Substitutions in a nanobody designed against L-rhamnose mutarotase

The target was L-rhamnose mutarotase: MRSVLALDLKDDAELIAQYEAHHRRIWPEIARHLRQHGVTAMEIYRLGTRMMMIMETDDAVFDAAAMAAATADDPKVREWEELMWRFQAPTPWTPTGQKWIPMTRIFDLAGQAGEEDQED

The starting nanobody, numbered sequentially along its chain, was: EVQLVESGGRLVRTGGSLRLSCAASGFTPSIDALGWFRQAPGKEREVVAAISLESGSTWHADFVKGRFTISRDNAKNTVYLQMNSLKPEDTAVYYCAAFSVYGGRGGDFYWGQGTQVTVSS

A model of the two together, with the target as the first chain:
């Protein structure tokens, strides 16, 4: 499954630079946690203070209850999440207390009449 | 906005049973699981059980396996924790939590206010 999500950064050039520096090489424990729970791809893009993440998961591996339990039990994952709060900010549409929220896909060329779908 | 309201916590005797409820409102597409945590005085909050919203699959901590069961009623947006064979060490504030995979690379939680469960000898 492919998901596209939005999140903002605090409007501070130094904090933005630090956030980007952390993402040149994330903590190995975080990369391992993501892969173990079926995250097969993840890219993050920034324009000004707005970010977009594209994330793909393997539906055969991904289990939100198991991931929630692992997150709760792993101090490194919690430490990373606390660190990220230093830089991140909600968008104007982010529900209180949430971070990354899904964006709505409004167009898909492959679903338009007269175009062949990609073969599986 | 997701809001989580726990209910059902009370004083019960050792060996007794209790059912906790959590009403979830303000549902958003970013919530992937609901769960129960507990925190005893002077201890860290610990995960008790969780349920995936899409698949309905469940997870239970080893220390409650066979005694506690998480379940969900989609029609009422309610998650339950059935607690049987209660012991004094189960005494804690029990929190309902919502989990978003997207909250960060490890996921993120939203918390209710908690409901007190006290198990007397």
């Amino acid at each position: 499954m492919r998901s596209v999500l939005a999140l903002d950064l605090k409007d501070d050039a130094e904090l933005i630079a630090q956030y980007e520096a952390h993402h040149r090489r994330i903590w190995p424990e975080i990369a391992r946690h993501l892969r173990q729970h079926g995250v097969t791809a993840m890219e993050i893009y920034r324009l000004g203070t707005r970010m977009m993440m594209i994330m793909e998961t393997d539906d055969a591996v991904f289990d939100a209850a198991a991931m929630a339990a692992a997150t709760a039990d792993d101090p490194k994952v919690r430490e990373w999440e606390e660190l990220m709060w230093r830089f991140q900010a909600p968008t104007p549409w982010t529900p209180t207390g949430q971070k990354w929220i899904p964006m709505t896909r409004i167009f898909d060329l492959a679903g338009q009449a007269g175009e062949e779908d990609q073969e599986d | 906005e997701v809001q989580l309201v726990e209910s059902g916590g009370r004083l019960v005797r050792t060996g007794g049973s209790l059912r906790l409820s959590c009403a979830a409102s303000g549902f958003t597409p970013s919530i992937d699981a609901l769960g129960w945590f507990r925190q005893a005085p002077g201890k860290e909050r610990e995960v008790v059980a969780a349920i995936s919203l899409e698949s309905g699959s469940t997870w239970h901590a080893d220390f409650v396996k066979g005694r506690f069961t998480i379940s969900r009623d989609n029609a009422k947006n309610t998650v339950y924790l059935q607690m049987n064979s209660l012991k004094p060490e189960d005494t804690a504030v029990y929190y309902c939590a919502a989990f978003s995979v997207y909250g960060g690379r490890g996921g993120d939680f939203y918390w209710g206010q908690g409901t007190q469960v006290t198990v007397s000898s």

All structures and effects on binding described here were computed rather than measured, and each outcome reflects how a predicted interface was judged.

The first variant combined Ser52→Ile in CDR2 with Ser100→Arg in CDR3. In the starting parent, Ser52 lightly touched the target's Asp63, Ala64 and Ala65, and Ser100 grazed its Trp100. In the prediction, the pair appeared highly detrimental to binding and was dropped. No reliable bound arrangement emerged. Either larger side chain may have crowded the interface, but their effects could not be separated.

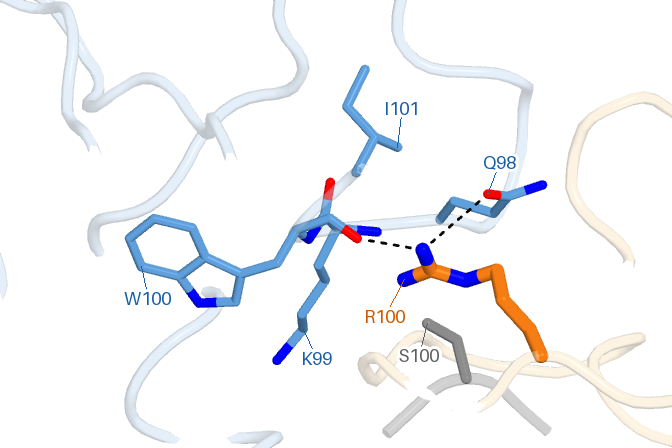
Ser100→Arg is shown with the old side chain in gray, the new one in orange, and target residues Gln98, Lys99, Trp100 and Ile101 in blue. Throughout, dashed lines are the polar contacts of just the one model drawn; only those that persist from model to model count as bonds in the text.

Ser30→Gly in CDR1 was paired with Phe109→Tyr in CDR3. Ser30 had hydrogen-bonded to the target's Gln98 and rested against its Pro102, while Phe109 had only brushed its Ala68 and Ala72. This variant was predicted to bind the target far better and became the parent. Gly30 kept only faint contact, but Tyr109 settled against target Ala72. Elsewhere, the backbone of binder Pro29 formed a hydrogen bond to target Gln98, and framework Glu44 formed a salt bridge with target Arg78. Glycine may have let CDR1 present its backbone more favorably, although neither substitution was tested alone.

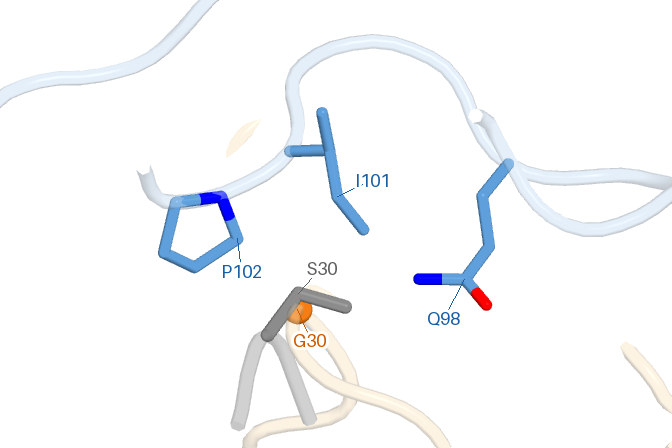
Ser30→Gly is shown beside target Gln98, Ile101 and Pro102.

Pro29→Trp in CDR1 came with Ser100→Val and Gly106→His in CDR3. Besides its backbone bond, Pro29 had leaned on target Pro102. Ser100 had skimmed target Ala68 and Thr71, and Gly106 target Glu82. Adding these substitutions was expected to make binding much weaker, so the parent was retained. Trp29 spread over target Pro95, Ile101 and Pro102, Val100 found no lasting contact, and His106 grazed target Glu81. The nanobody shifted, bringing its Ala33 onto target Ala64 but losing the Glu44 salt bridge and the hold of its Thr28 on target Pro95 and Gln98. The bulky indole plausibly gained its contacts by displacing CDR1, though the other substitutions may have contributed.

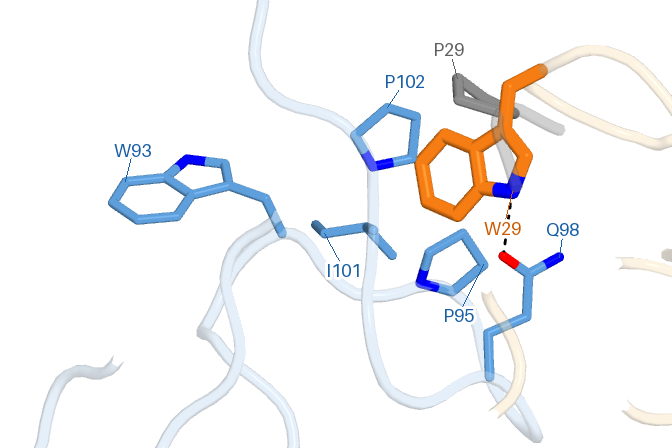
Pro29→Trp is shown among target Trp93, Pro95, Gln98, Ile101 and Pro102.

Thr28→Ser in CDR1 was combined with Asp108→Leu in CDR3. Thr28 had lain against target Pro95 and hydrogen-bonded to Gln98, whereas Asp108 had scarcely reached target Gly97. When assessed, the variant was predicted to perform like the parent, and it was not adopted. Ser28 kept the hydrogen bond but not the packing, and Leu108 met target Ala72. Framework Phe37 lost its own contact with that alanine, and the Pro29 backbone bond disappeared. A hydroxyl may have been enough at position 28, or gains and losses may have cancelled.

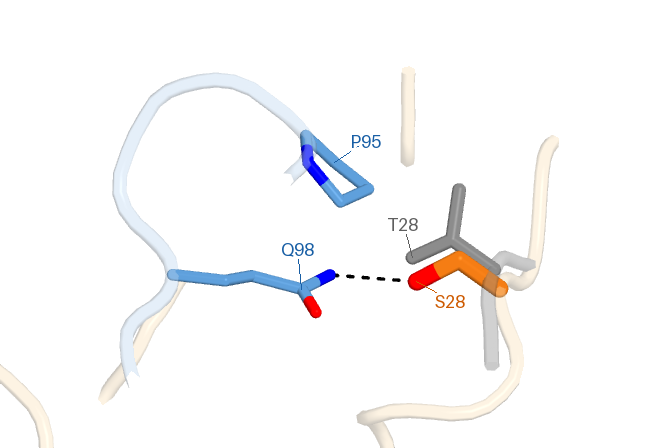
Thr28→Ser is shown with target Pro95 and Gln98.

Tyr102→Arg, Gly103→Met and Asp108→Trp were made together in CDR3. Tyr102 had nestled among the target's Leu5, Met53, Met55 and Trp100. Gly103 had made glancing contact with target Thr71, Glu81 and Lys99, and Asp108 with Gly97. As modelled, the combination appeared strongly detrimental to binding and was set aside. Arg102 only skimmed the surface, while Met103 reached target Met42 and Met53, and Trp108 covered target Ala68 and Ala72 and bonded to the Ala68 backbone. The nanobody moved, and CDR1 lost packing and its Pro29 backbone bond. A charged group probably suited the hydrophobic patch poorly, although the added bulk at 103 and 108 could also have forced the shift.

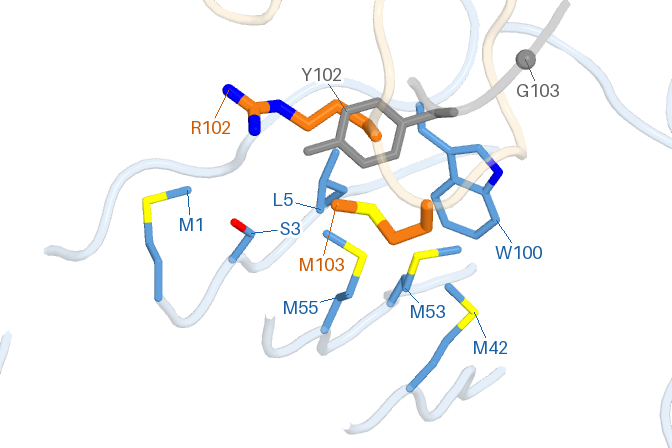
Tyr102→Arg and Gly103→Met are shown with target Leu5, Met42, Met53, Met55 and Trp100.

Another CDR3 variant carried Phe99→Trp and Gly106→Asp. Phe99 had rested on Ala68 and Ala69 in a target helix, and Gly106 had lain at the edge of target Glu82. The variant was computed to bind the target far worse and was discarded. Trp99 pressed against Ala68 and hydrogen-bonded to its backbone, Asp106 had no stable partner, and binder Val101 lost contact with target Ala64. The larger ring may have lifted the loop off the helix, and the new carboxylate may have been repelled by Glu82.

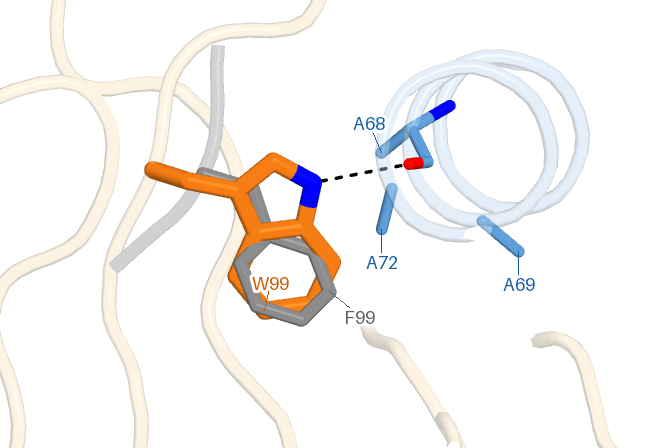
Phe99→Trp is shown against target Ala68, Ala69 and Ala72.

Thr28→Ile alone replaced the CDR1 residue that touched target Pro95 and hydrogen-bonded to Gln98. Adding it was predicted to make binding weaker, and threonine stayed. Ile28 still met Pro95 but had no hydroxyl to offer Gln98, and binder Phe99 lost contact with target Ala69. Together with the tolerated serine variant, this suggested that the hydrogen bond mattered more here than nonpolar packing.

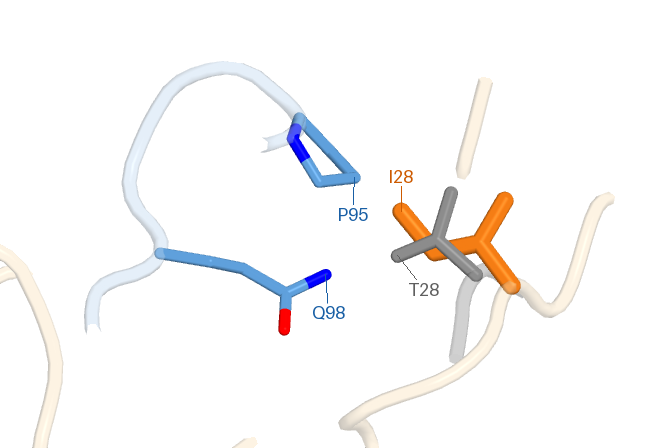
Thr28→Ile is shown with target Pro95 and Gln98.

Phe99→Met, also made alone, exchanged the CDR3 ring lying on target Ala68 and Ala69 for an unbranched chain. On assessment, the variant was predicted to outperform the parent, which it replaced. Met99 retained only the Ala68 contact, so added contacts did not explain the gain. A flexible nonpolar chain may have fitted the helix with less strain than a rigid ring, in keeping with the poor showing of the tryptophan variant.

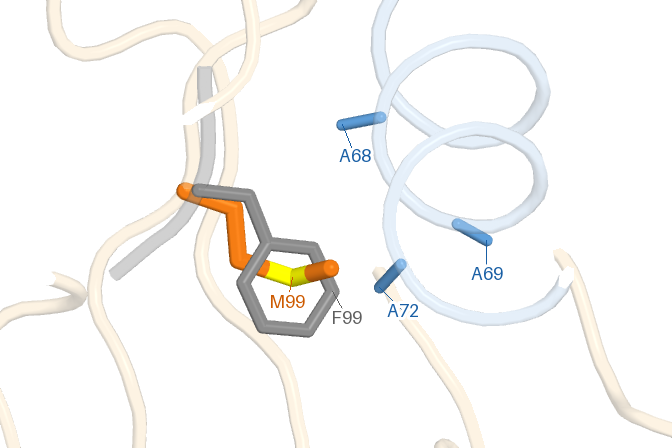
Phe99→Met is shown against target Ala68, Ala69 and Ala72.

Gly30→Gln and Ala33→Phe enlarged two CDR1 residues. Gly30 had lightly touched target Gln98, Ile101 and Pro102, and Ala33 had just reached target Ala64, Ala65 and Ala68. The pair appeared severely detrimental to predicted binding and was not kept. The complex could not be modelled with any certainty. Position 33 may have had no room for a ring so near the helix, and glutamine may have removed useful backbone freedom at 30.

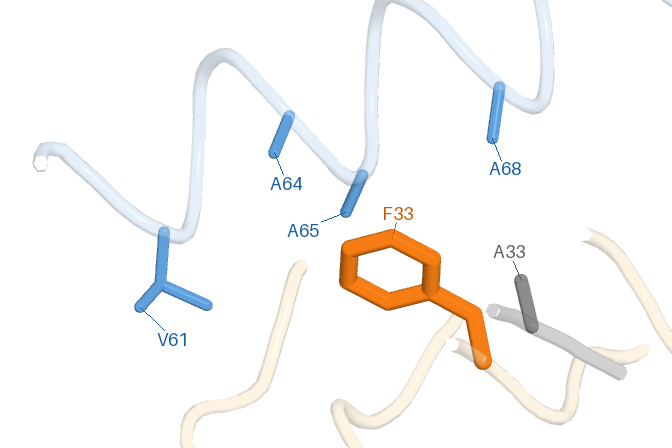
Ala33→Phe is shown with target Val61, Ala64, Ala65 and Ala68.

Asp32→Tyr in CDR1 accompanied Tyr109→Thr in CDR3. Asp32 had grazed target Ala64, and Tyr109 had rested on target Ala72. This variant was predicted to bind the target worse, leaving the parent in place. Tyr32 made only marginal contact with target Leu5, Ala64 and Pro102, and Thr109 made none that persisted. Binder Pro29 lost its backbone bond, and Tyr102 parted from target Met53. Threonine was probably too short to replace the ring at 109, while the new tyrosine may have disturbed CDR1.

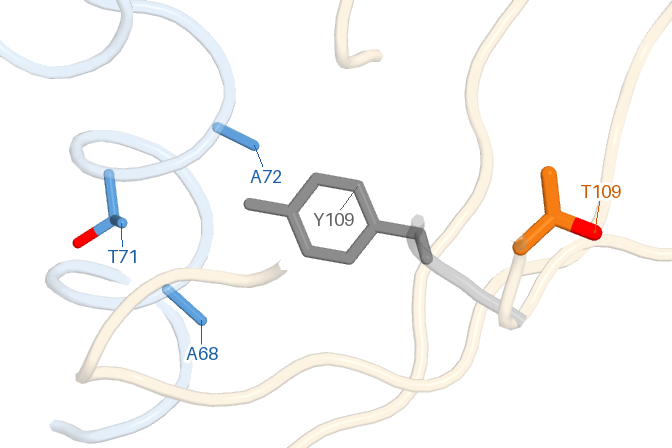
Tyr109→Thr is shown near target Ala68, Thr71 and Ala72.

Leu53→Ile altered a CDR2 residue that had no consistent contact with the target. Adding it was expected to make binding no different, and leucine was retained. Ile53 likewise stayed clear of the target, so moving a methyl branch presumably changed little at the interface.

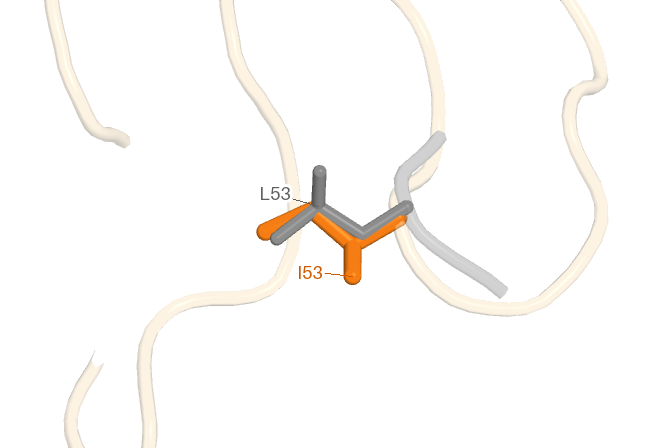
Leu53→Ile is shown with no target residue close enough to be drawn.

Tyr102→Phe, Arg105→Leu and Asp108→Ser were combined in CDR3. Tyr102 had occupied the target patch of Leu5, Met53, Met55 and Trp100, Arg105 had lain against target Trp85, and Asp108 had brushed target Gly97. Once assessed, this variant was predicted to outperform the parent and was carried forward. Phe102 met the same patch, Leu105 contacted target Glu82 and Trp85, and Ser108 had no regular partner. Binder Tyr109 now lay against target Gln98 and hydrogen-bonded to the Lys99 backbone, while framework Val47 gained contact with target Ala72. The hydroxyl at 102 thus seemed dispensable. Better nonpolar matching or removal of the charge at 108 may have helped, but no single substitution could be credited.

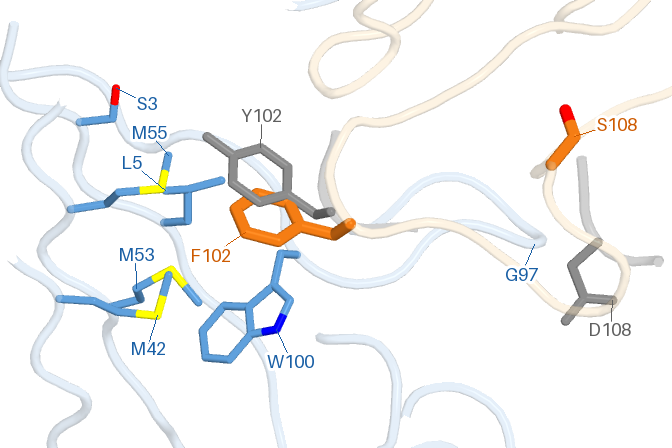
Tyr102→Phe and Asp108→Ser are shown with target Leu5, Met53, Met55, Gly97 and Trp100.

Val101→His, Phe102→Tyr and Tyr109→Leu followed in the same loop. Val101 had contacted target Phe62, Ala64 and Met67, with a backbone hydrogen bond to Thr71. Phe102 had covered the hydrophobic patch, and Tyr109 had engaged target Gln98 and Lys99. In the prediction, the set appeared detrimental to binding and was rejected. His101 kept the packing but lost the backbone bond, Tyr102 held only target Leu5 and Met55, and Leu109 had no sustained contact. Binder Leu105 moved from target Glu82 and Trp85 to Met53 and Trp100, and Trp59 lost target Ala65. Since Tyr102 had covered the whole patch in earlier parents, the substitutions at 101 and 109 were the likelier causes of this rearrangement.

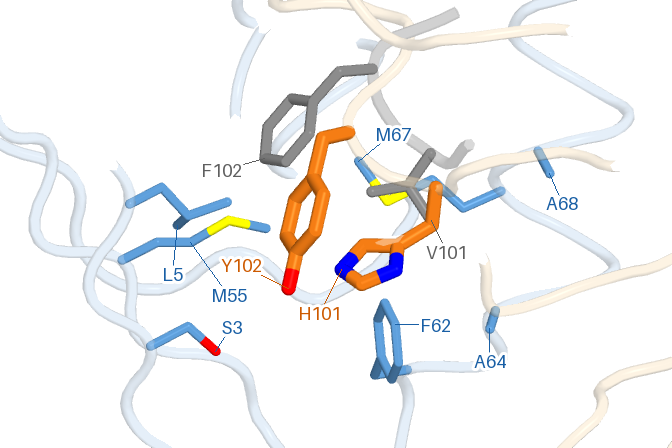
Phe102→Tyr and Val101→His are shown with target Leu5, Met55, Phe62, Ala64 and Met67.

Ser52→Met in CDR2 was joined by Met99→Gly and Val101→Gly in CDR3. Ser52 had skimmed target Ala64 and Ala65, Met99 had rested on target Ala68, and Val101 on target Phe62, Ala64 and Met67. The variant was computed to bind the target far worse and was abandoned. It gave no dependable binding geometry. The glycines removed side chains that had supported the interface, and methionine may have been too large for position 52, so several causes were plausible.

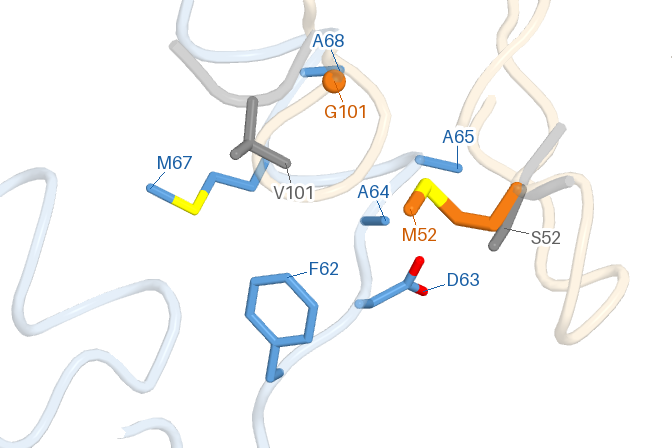
Val101→Gly and Ser52→Met are shown with the variant laid onto the parent's pose, beside target Phe62, Ala64, Ala65 and Met67.

Ser52→Trp changed only the small CDR2 residue bordering target Ala64 and Ala65. Adding it was predicted to make binding much weaker, and serine was kept. The nanobody again could not be placed reliably on the target. This single substitution, consistent with the isoleucine and methionine variants, suggested that the light contact of Ser52 marked a tight space with no room for bulk.

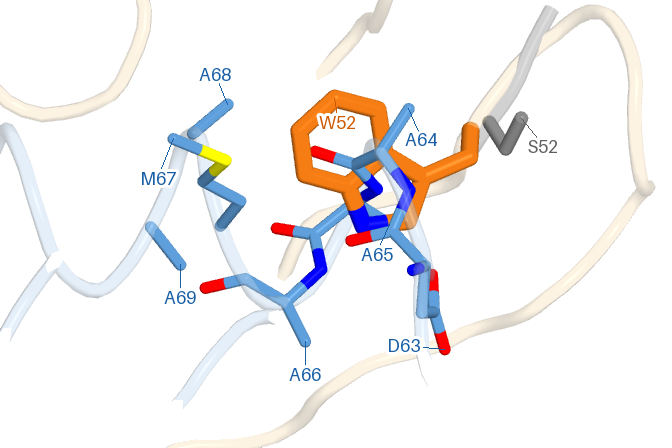
Ser52→Trp is shown with the variant laid onto the parent's pose, beside target residues Asp63 through Ala69.

The best design overall carried Ser30→Gly, Phe99→Met, Tyr102→Phe, Arg105→Leu, Asp108→Ser and Phe109→Tyr. Its modelled interface was well defined, and it was predicted to bind far better than the starting nanobody.

Its sequence was: EVQLVESGGRLVRTGGSLRLSCAASGFTPGIDALGWFRQAPGKEREVVAAISLESGSTWHADFVKGRFTISRDNAKNTVYLQMNSLKPEDTAVYYCAAMSVFGGLGGSYYWGQGTQVTVSS

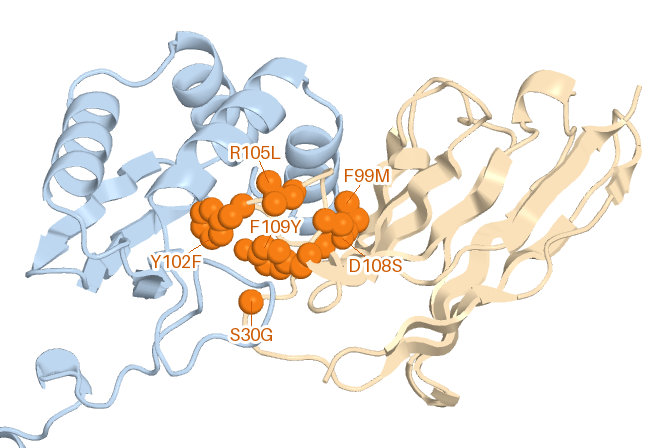
The whole final complex is shown with the target in pale blue, the binder in pale orange, and the side chains that differ from the start as orange spheres.

Against this target, the predictions favored a CDR3 with nonpolar side chains of well-matched size. Flexible Met99 lay on target Ala68, compact Val101 on Phe62, Ala64 and Met67, and Leu105 on Glu82 and Trp85. An aromatic ring at 102 covered the target's Leu5, Met53, Met55 and Trp100. The binder's Phe37, Val47, Ala50 and Trp59 lined the alanine-rich helix, and its Ser57 bonded to target Asp63, although these positions were never varied.

At the target loop around Gln98, the predictions favored hydrogen bonding. The binder supplied it through a hydroxyl at 28, the backbone of Pro29 with glycine beside it, and tyrosines at 109 and 110, which also reached the target backbone.

The clearest things to avoid, judged by single substitutions, were bulk at binder position 52 and loss of the hydroxyl at 28. Combined substitutions argued less directly against large rings at 29, 33 and 99, a charge at 102, glycines at 99 and 101, and loss of the ring at 109. Overall, the predictions favored keeping small residues where the binder approached the helix closely and placing hydrophobic bulk where the target offered a patch to receive it.